Designing an antibody Fv against acylphosphatase

The target is acylphosphatase from Denitrovibrio: MNRLHAVVYGRVQGVGYRAVVQKRAATLGVCGYVRNMPDGTVEIVAEGTEQVLIDLIDIANEGSGWCSVEKIDVAYSAAEGNLEDFSIAY

The starting Fv, with VH and VL each numbered sequentially: VH: QVQLQQSGPGLVKPSQTLSLTCGISGDSIKKFGHSWNWLRQSPSRGLEWLGRTFYTGQWRNDYAVSMKSRITINPDTSRNQFSLQLNSVTPEDTAVYYCARFTLTYIGGKLIYKGVWGRGTLVTVSS VL: QSVLTQPPSASGTPGQRVTISCSGSSSNIGGFSVNWYQQVPGKPPKLLIYYNGKRASGVSDRFSGSKSGTSASLAISGLQSEDEADYYCEAWDSSLKAPVFGGGTKLTVL

Predicted starting complex, target first:
Amino acid sequence: MNRLHAVVYGRVQGVGYRAVVQKRAATLGVCGYVRNMPDGTVEIVAEGTEQVLIDLIDIANEGSGWCSVEKIDVAYSAAEGNLEDFSIAY
Amino acid sequence: QVQLQQSGPGLVKPSQTLSLTCGISGDSIKKFGHSWNWLRQSPSRGLEWLGRTFYTGQWRNDYAVSMKSRITINPDTSRNQFSLQLNSVTPEDTAVYYCARFTLTYIGGKLIYKGVWGRGTLVTVSS
Amino acid sequence: QSVLTQPPSASGTPGQRVTISCSGSSSNIGGFSVNWYQQVPGKPPKLLIYYNGKRASGVSDRFSGSKSGTSASLAISGLQSEDEADYYCEAWDSSLKAPVFGGGTKLTVL
Repeated sequence: MNRLHAVVYGRVQGVGYRAVVQKRAATLGVCGYVRNMPDGTVEIVAEGTEQVLIDLIDIANEGSGWCSVEKIDVAYSAAEGNLEDFSIAY
Repeated sequence: QVQLQQSGPGLVKPSQTLSLTCGISGDSIKKFGHSWNWLRQSPSRGLEWLGRTFYTGQWRNDYAVSMKSRITINPDTSRNQFSLQLNSVTPEDTAVYYCARFTLTYIGGKLIYKGVWGRGTLVTVSS
Repeated sequence: QSVLTQPPSASGTPGQRVTISCSGSSSNIGGFSVNWYQQVPGKPPKLLIYYNGKRASGVSDRFSGSKSGTSASLAISGLQSEDEADYYCEAWDSSLKAPVFGGGTKLTVL
């Protein structure tokens, strides 16, 4: 089990991005959250197997037709086991 | 253009604290997507990851389990550097110590992994 | 005693293909991706291969990696004199909750 920290750059706030990510992440069974950051980026924090977290990054990059993802900076760490079901955080 | 410059004493006595600093030029330590790592290499233990510090809205540290009781890695944003302190050293801690920046970025559907390493500092633990 | 096991040495002649093995366990290679590093004498390790078989930026396509079960392999085709170096495998270990490295393989180009 790994912990993912990701920051998503692009046109990703005010376009329904978090809702799309949350909905699709729920099908993976991953724990964590997605939230808007004050600088216009979106943060994703999640825990899962390596492959599940790669799938989550792919979901984050796809977004929806209204979004434009430029890049995603990624950091992995050891799982801490303190995350709940994947949700939108504020 | 990013360069890592290591500094610190090359000789440390047993039971003392090993203290190293890694200065960063061409980049900012407080930048998401970059992790600031210490590693070491010795004949007896080979190449070992010791730990790292990184910023994700708050500073986070990860330490190797074998080192957790003795190690501290601190960022210093004002000097754009990060440090290693390893307490209670023994001759087994003799090694070449490396600092490194590791980055992982997803661009164009592809994970791009990059590392920038310092040139290494030999630290000998001896009376 | 490195957690991952590599042969201590390997050799080949120019133009040949050489493989370097890396053996681990279910707590590391069996569940997690493998990276490979090249270390030329007097220099720090340089990443060659990540996520089992993806080449790092600027790495020749003569280098390739693969993983099967709890073992991984680095292959170098068209061997050249500048390939003479030490090679290390690395993977996350869930038991130790840390990356672990192999003991290294010294490659000699004859």

All structures and binding effects described here are computed predictions, and none has been measured.

The first candidate carries VH L104N. VH Leu104, in CDR-H3, rests against target Val74 and Tyr76 and shares a backbone hydrogen bond with Val74. What is the predicted effect on binding? Negative, so the starting design stays. Asparagine keeps the backbone bond but loses both side-chain contacts, and nearby VH Tyr106 lets go of target Asp58 and Asn61 while picking up Val74. A small polar amide probably covers this hydrophobic patch poorly.

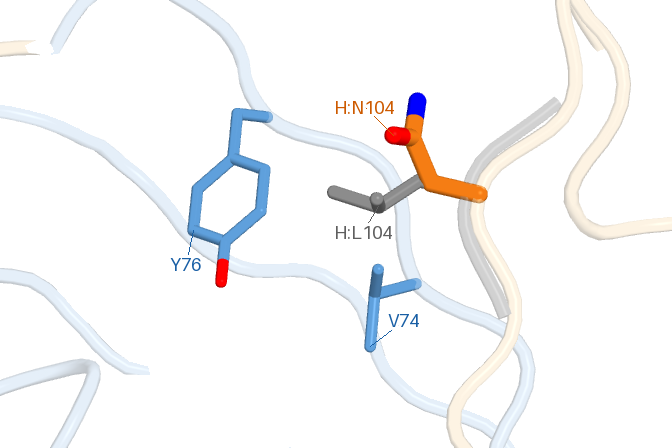
VH L104N beside target Val74 and Tyr76, with the old side chain gray, the new one orange and target residues blue. Each close-up shows one of several predicted models, with close polar atoms joined by dashes; only those that persist from model to model count as bonds in the text.

The next candidate combines VH F32L and Y106Q. VH Phe32 touches target His5, Ala6, Val7 and Asp73. VH Tyr106 lies against Ile57 and Asn61 on a target helix, hydrogen-bonds to Asp58 and pairs its backbone with that of Ile72. Are these mutations expected to increase affinity? No, a large decrease is expected, and neither is kept. The Fv has no reliable placement on the target. Two aromatic rings go at once, so this candidate cannot separate their contributions.

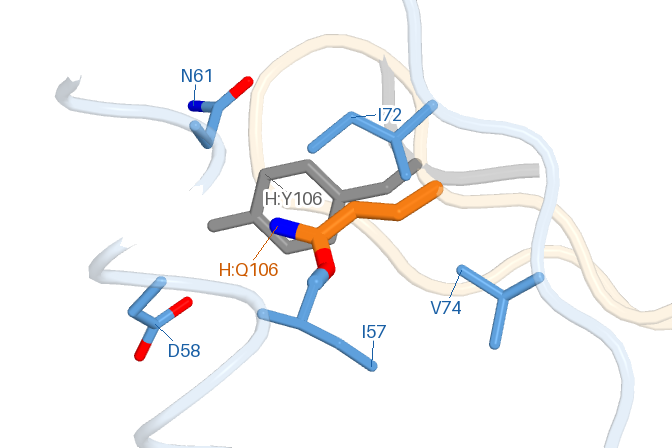
VH Y106Q with target Ile57, Asp58, Asn61, Ile72 and Val74.

VH Y106Q now comes alone, replacing the ring that lies on the target helix. Is this candidate predicted to bind less well than the best design so far? Yes, much weaker binding is predicted, and tyrosine stays. Again no convincing complex emerges, so this mutation is enough to do the damage. Glutamine can form hydrogen bonds, but probably cannot replace the broad surface that the ring offers target Ile57 and Asn61.

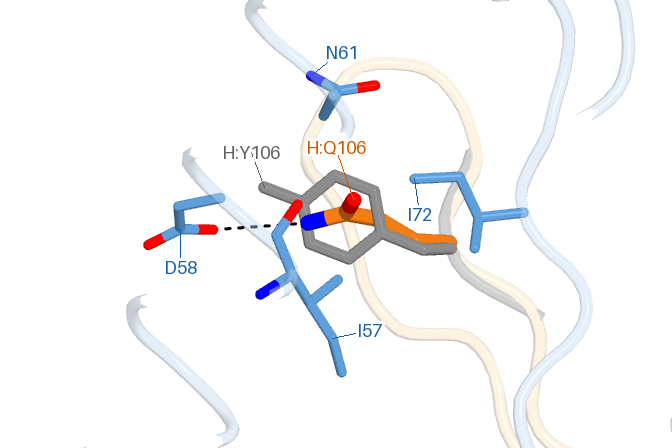
VH Y106Q with target Ile57, Asp58, Asn61 and Ile72.

Another candidate trims the same tyrosine with VH Y106A and adds VH T105V, at a threonine that touches target Lys71 and hydrogen-bonds to Asp73. What is the computed effect on binding? Strongly negative, and both are dropped. No dependable binding arrangement is found. Losing the ring may suffice to explain this, though valine also lacks the hydroxyl needed to bond with target Asp73.

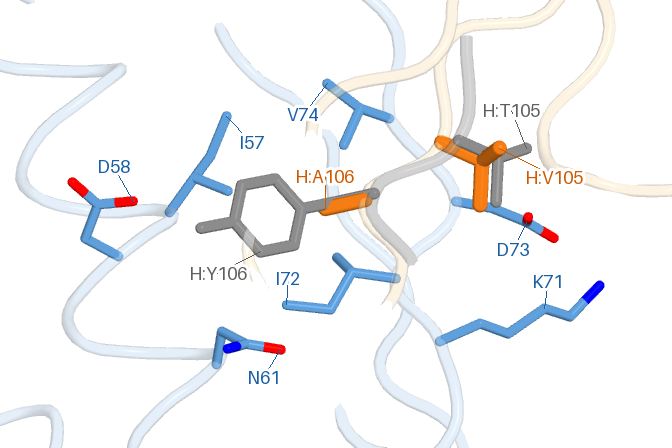
VH Y106A and T105V with target Ile57, Asp58, Asn61 and Lys71 through Val74.

VH T56E changes a CDR-H2 threonine touching target His5, while VH L104R replaces the leucine on target Val74 and Tyr76. Is the pair expected to raise affinity? No, a steep fall is expected, and the starting design remains. The model cannot place the Fv with confidence, so there are no contacts to explain why. A long, charged arginine may be unwelcome on the hydrophobic patch, but the glutamate could also be responsible.

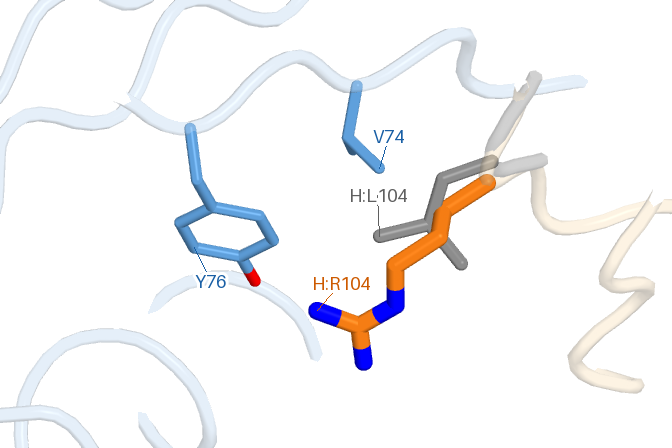
VH L104R with target Val74 and Tyr76.

VH F32W enlarges the ring that meets target His5, Ala6, Val7 and Asp73. It comes with VL G31L, at a glycine with no lasting target contact. Is this candidate expected to bind less well than the best design so far? Yes, weaker binding is expected, and it is set aside. Tryptophan loses target Asp73 while keeping the other contacts, and the leucine only grazes target Glu50. The added bulk may fit poorly at either site.

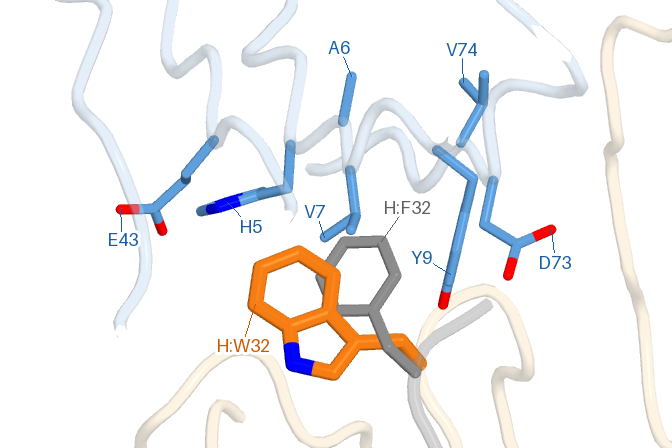
VH F32W with target His5, Ala6, Val7, Tyr9, Glu43, Asp73 and Val74.

VH G57F changes a CDR-H2 glycine that makes no consistent contact with the target. What is its predicted effect on binding? Strongly positive, and this becomes the best design so far. The new ring lies across target Val7, Met37 and Glu43. VH Phe54 also gains target His5 and Ser77, VH Leu111 reaches target Ile57, and VH Arg60 no longer sits near the like-charged target Arg3. The ring probably covers unused, partly hydrophobic surface and helps its neighbors settle.

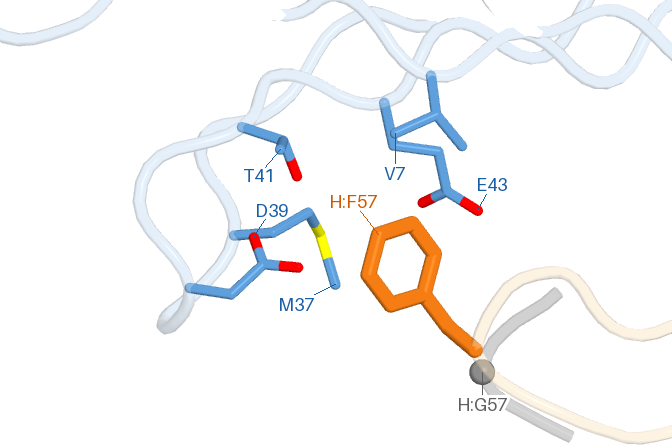
VH G57F with target Val7, Met37, Asp39, Thr41 and Glu43.

With VH Phe57 in place, a candidate adds VH L104W and T105D. The old residues run along a target strand, leucine at Val74 and Tyr76 and threonine at Lys71 and Asp73. Is higher affinity expected? No, much lower affinity is expected, and neither mutation goes forward. The position of the Fv becomes uncertain. Tryptophan may be too large, and aspartate may repel target Asp73, but the two effects cannot be told apart.

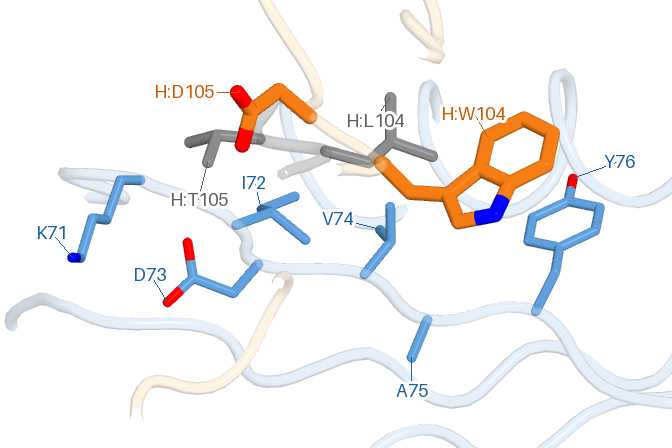
VH L104W and T105D with target Lys71 through Tyr76.

VL Y51E replaces a CDR-L2 tyrosine that leans on Ile54 in the target helix. Would poorer binding be expected? Yes, far poorer binding is predicted, so tyrosine is retained. Glutamate finds no stable partner, VL Ser33 loses its backbone hydrogen bond to target Glu50, and VH Phe54 leaves target His5 and Ser77. The likely cost is uncovering a hydrophobic residue while bringing negative charge near target Glu50.

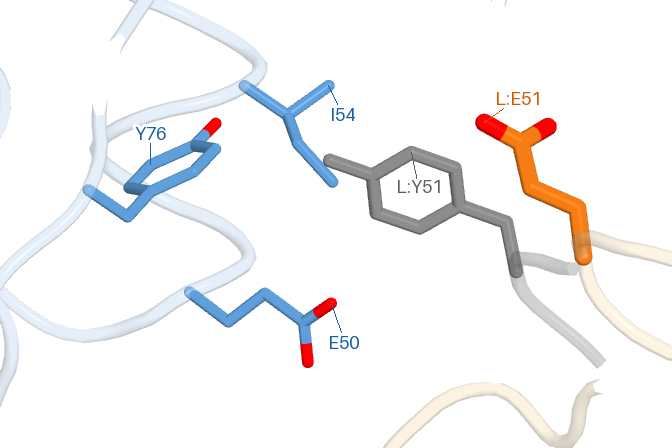
VL Y51E with target Glu50, Ile54 and Tyr76.

The next candidate joins VH L104H, at the leucine on target Val74 and Tyr76, with VL F32Y, at a phenylalanine that only brushes target Met1, Asn2 and Glu50. What is the modelled effect on binding? Positive, and both mutations join the best design so far. Histidine preserves the leucine's contacts and backbone bond. The tyrosine hydrogen-bonds to the backbone of target Met1 and rests on Glu50. VH Thr105 and Gly108 gain bonds to the target backbone at Ile72 and Glu70, although contacts with target Lys71 and Asp58 are lost. The added hydrogen bonds may explain the gain, but neither mutation can be credited alone.

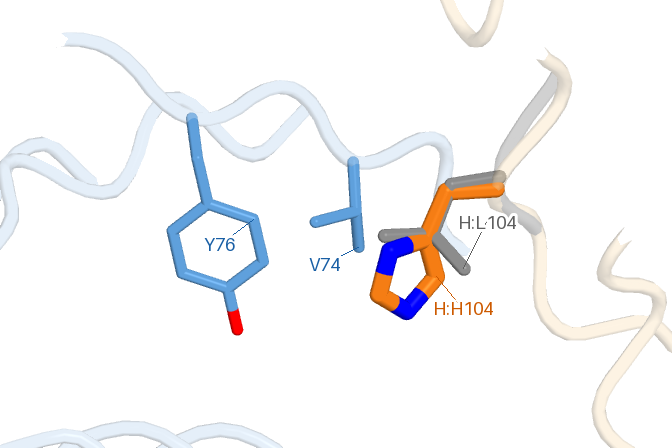
VH L104H with target Val74 and Tyr76.

VH F54Y adds a hydroxyl to a ring that now touches target His5, Ala75 and Ser77. Is it expected to increase affinity? No, little change is expected, and phenylalanine stays. Of those contacts, tyrosine keeps only Ala75. VH Arg60 loses a salt bridge to target Glu43 and VH Asp62 loses target Ser77 and Ala78, while VL Trp92 gains target Ser77. The contacts do not readily explain why these losses cost so little.

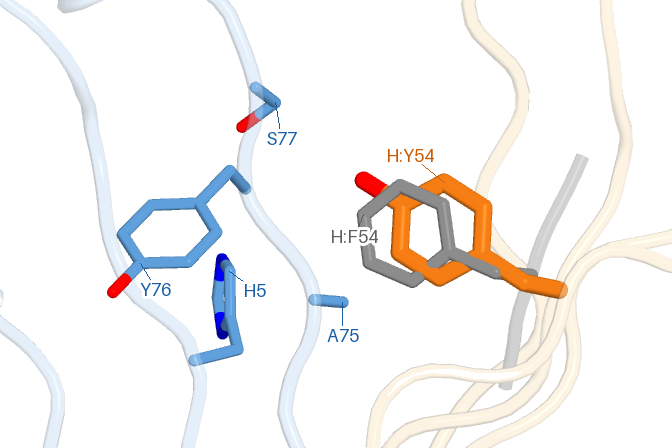
VH F54Y with target His5, Ala75, Tyr76 and Ser77.

VH F57S puts a small polar residue in place of the ring on target Val7, Met37 and Glu43. Is this candidate predicted to bind less well than the best design so far? Yes, a large loss is predicted, and the mutation is discarded. Serine makes only glancing contact with target His5, and the Fv shifts. VH Phe54 loses target His5 and Ser77, and VH Arg60 approaches target Arg3 again, though it gains a salt bridge to Glu80. This suggests that the ring anchors CDR-H2.

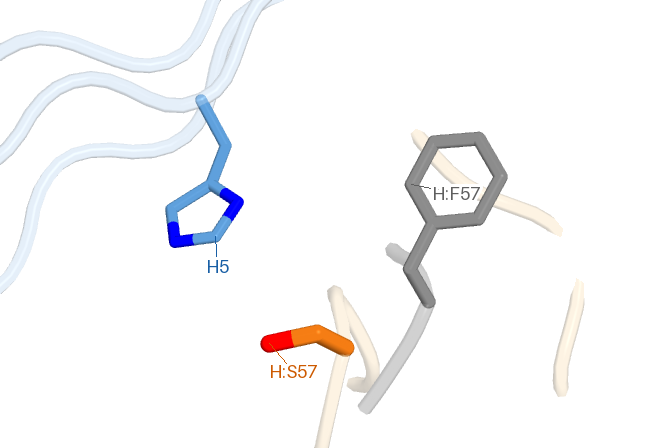
VH F57S with target His5, the old binder overlaid on the new pose.

VH F57G removes that same ring, this time alongside VL S94T, at a serine in faint contact with target Met1. What is the predicted effect on binding? Negative, and neither is adopted. Glycine makes no lasting contact, VH Phe54 again loses target His5 and Ser77, and the threonine touches target Met1 as lightly as serine does. Given the other results at VH position 57, the missing ring is the likelier cause.

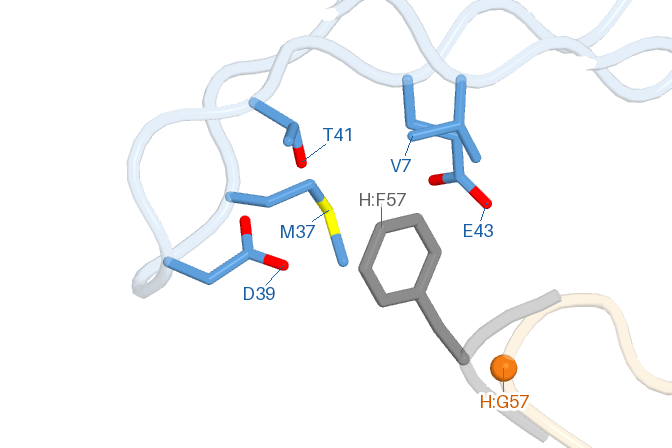
VH F57G with target Val7, Met37, Asp39, Thr41 and Glu43.

VH F32P replaces the CDR-H1 phenylalanine, which in the best design so far touches target Val7 and Asp73. Is an increase in affinity expected? No, it is expected to stay about level, and the design is left as it is. Proline keeps both contacts, and VH Thr56 gains one with target Val7. A compact nonpolar residue apparently does this job about as well as an aromatic ring.

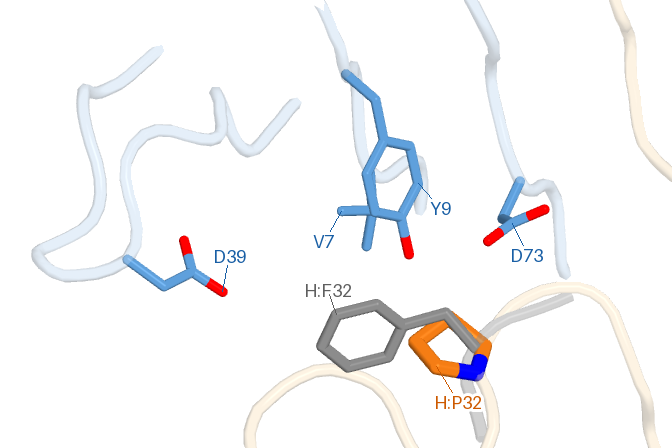
VH F32P with target Val7, Tyr9, Asp39 and Asp73.

VH F57Y adds a hydroxyl to the ring covering target Val7, Met37 and Glu43. Would this candidate be expected to bind less well? No, comparable binding is predicted, and phenylalanine remains. Tyrosine covers the same residues and hydrogen-bonds to target Thr41, but VH Arg60 loses its salt bridge to target Glu43 and VH Asp62 its bond to target Ala78. The ring seems to matter most, with the polar gains and losses perhaps cancelling.

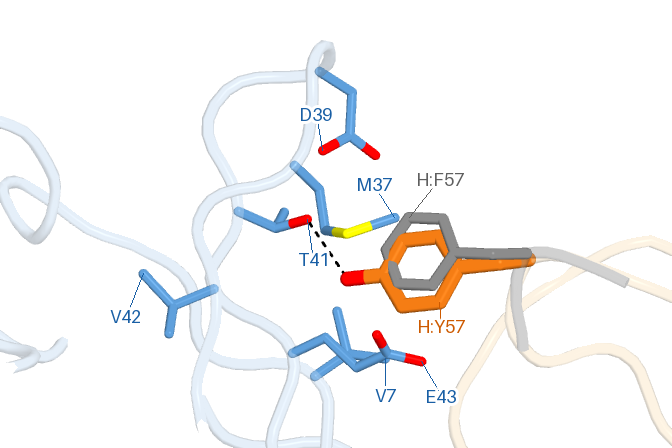
VH F57Y with target Val7, Met37, Asp39, Thr41, Val42 and Glu43.

VH H104Y changes the histidine that sits against target Val74 and Tyr76. What is the computed effect on binding? Strongly negative, so histidine is kept. Tyrosine holds the backbone bond to target Val74 but loses both side-chain contacts, and VH Phe54 and Asp62 come away from target Ser77. Since leucine and histidine both fit here, the longer ring is probably too big to sit in the same place.

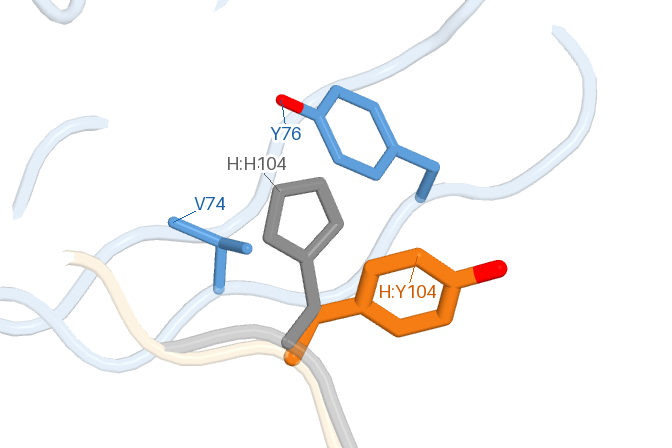
VH H104Y with target Val74 and Tyr76.

VH G33R gives a side chain to a CDR-H1 glycine that skims target Asp73 and Val74. Is it expected to increase affinity? No, a large decrease is expected, and glycine stays. No trustworthy complex is obtained, leaving the cause uncertain. Although arginine could in principle pair with target Asp73, there may be no room for it, or the loop may need glycine's flexibility.

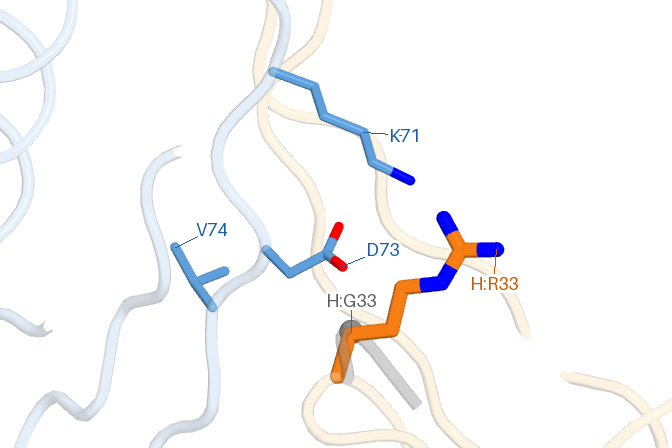
VH G33R with target Lys71, Asp73 and Val74.

The best design overall carries VH G57F, VH L104H and VL F32Y. Its interface is modelled with confidence, and it is predicted to bind far better than the starting design.

Its sequence is: VH: QVQLQQSGPGLVKPSQTLSLTCGISGDSIKKFGHSWNWLRQSPSRGLEWLGRTFYTFQWRNDYAVSMKSRITINPDTSRNQFSLQLNSVTPEDTAVYYCARFTHTYIGGKLIYKGVWGRGTLVTVSS VL: QSVLTQPPSASGTPGQRVTISCSGSSSNIGGYSVNWYQQVPGKPPKLLIYYNGKRASGVSDRFSGSKSGTSASLAISGLQSEDEADYYCEAWDSSLKAPVFGGGTKLTVL

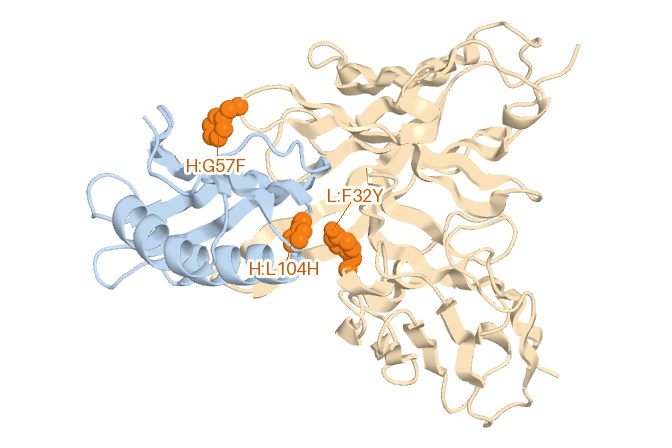
The whole final complex, with the target pale blue, the binder pale orange and side chains that differ from the start as orange spheres.

Against this target, the predictions favor a CDR-H3 that pairs its backbone with target Glu70, Ile72 and Val74. They favor tyrosine at VH 106 against target Ile57 and Asn61, with VH Thr105 bonding to target Asp73. VH 104 appears to need a medium-sized side chain, leucine or histidine, that can lie on target Val74 and Tyr76. The clearest predicted gain comes from an aromatic ring at VH 57 over target Val7, Met37 and Glu43, where phenylalanine and tyrosine serve about equally. In VL, tyrosine is favored over glutamate at position 51, and Tyr32, which reaches target Met1 and Glu50, is favored together with VH His104. There is some freedom at VH 32, which accepts proline, and at VH 54, which accepts tyrosine.

The predictions disfavor removing the rings at VH 57 and 106, putting asparagine or tyrosine at VH 104, and replacing VH Gly33 with arginine. Arginine or tryptophan at VH 104, tryptophan at VH 32 and acidic residues at VH 56 or 105 also call for caution, though each appears only alongside another mutation.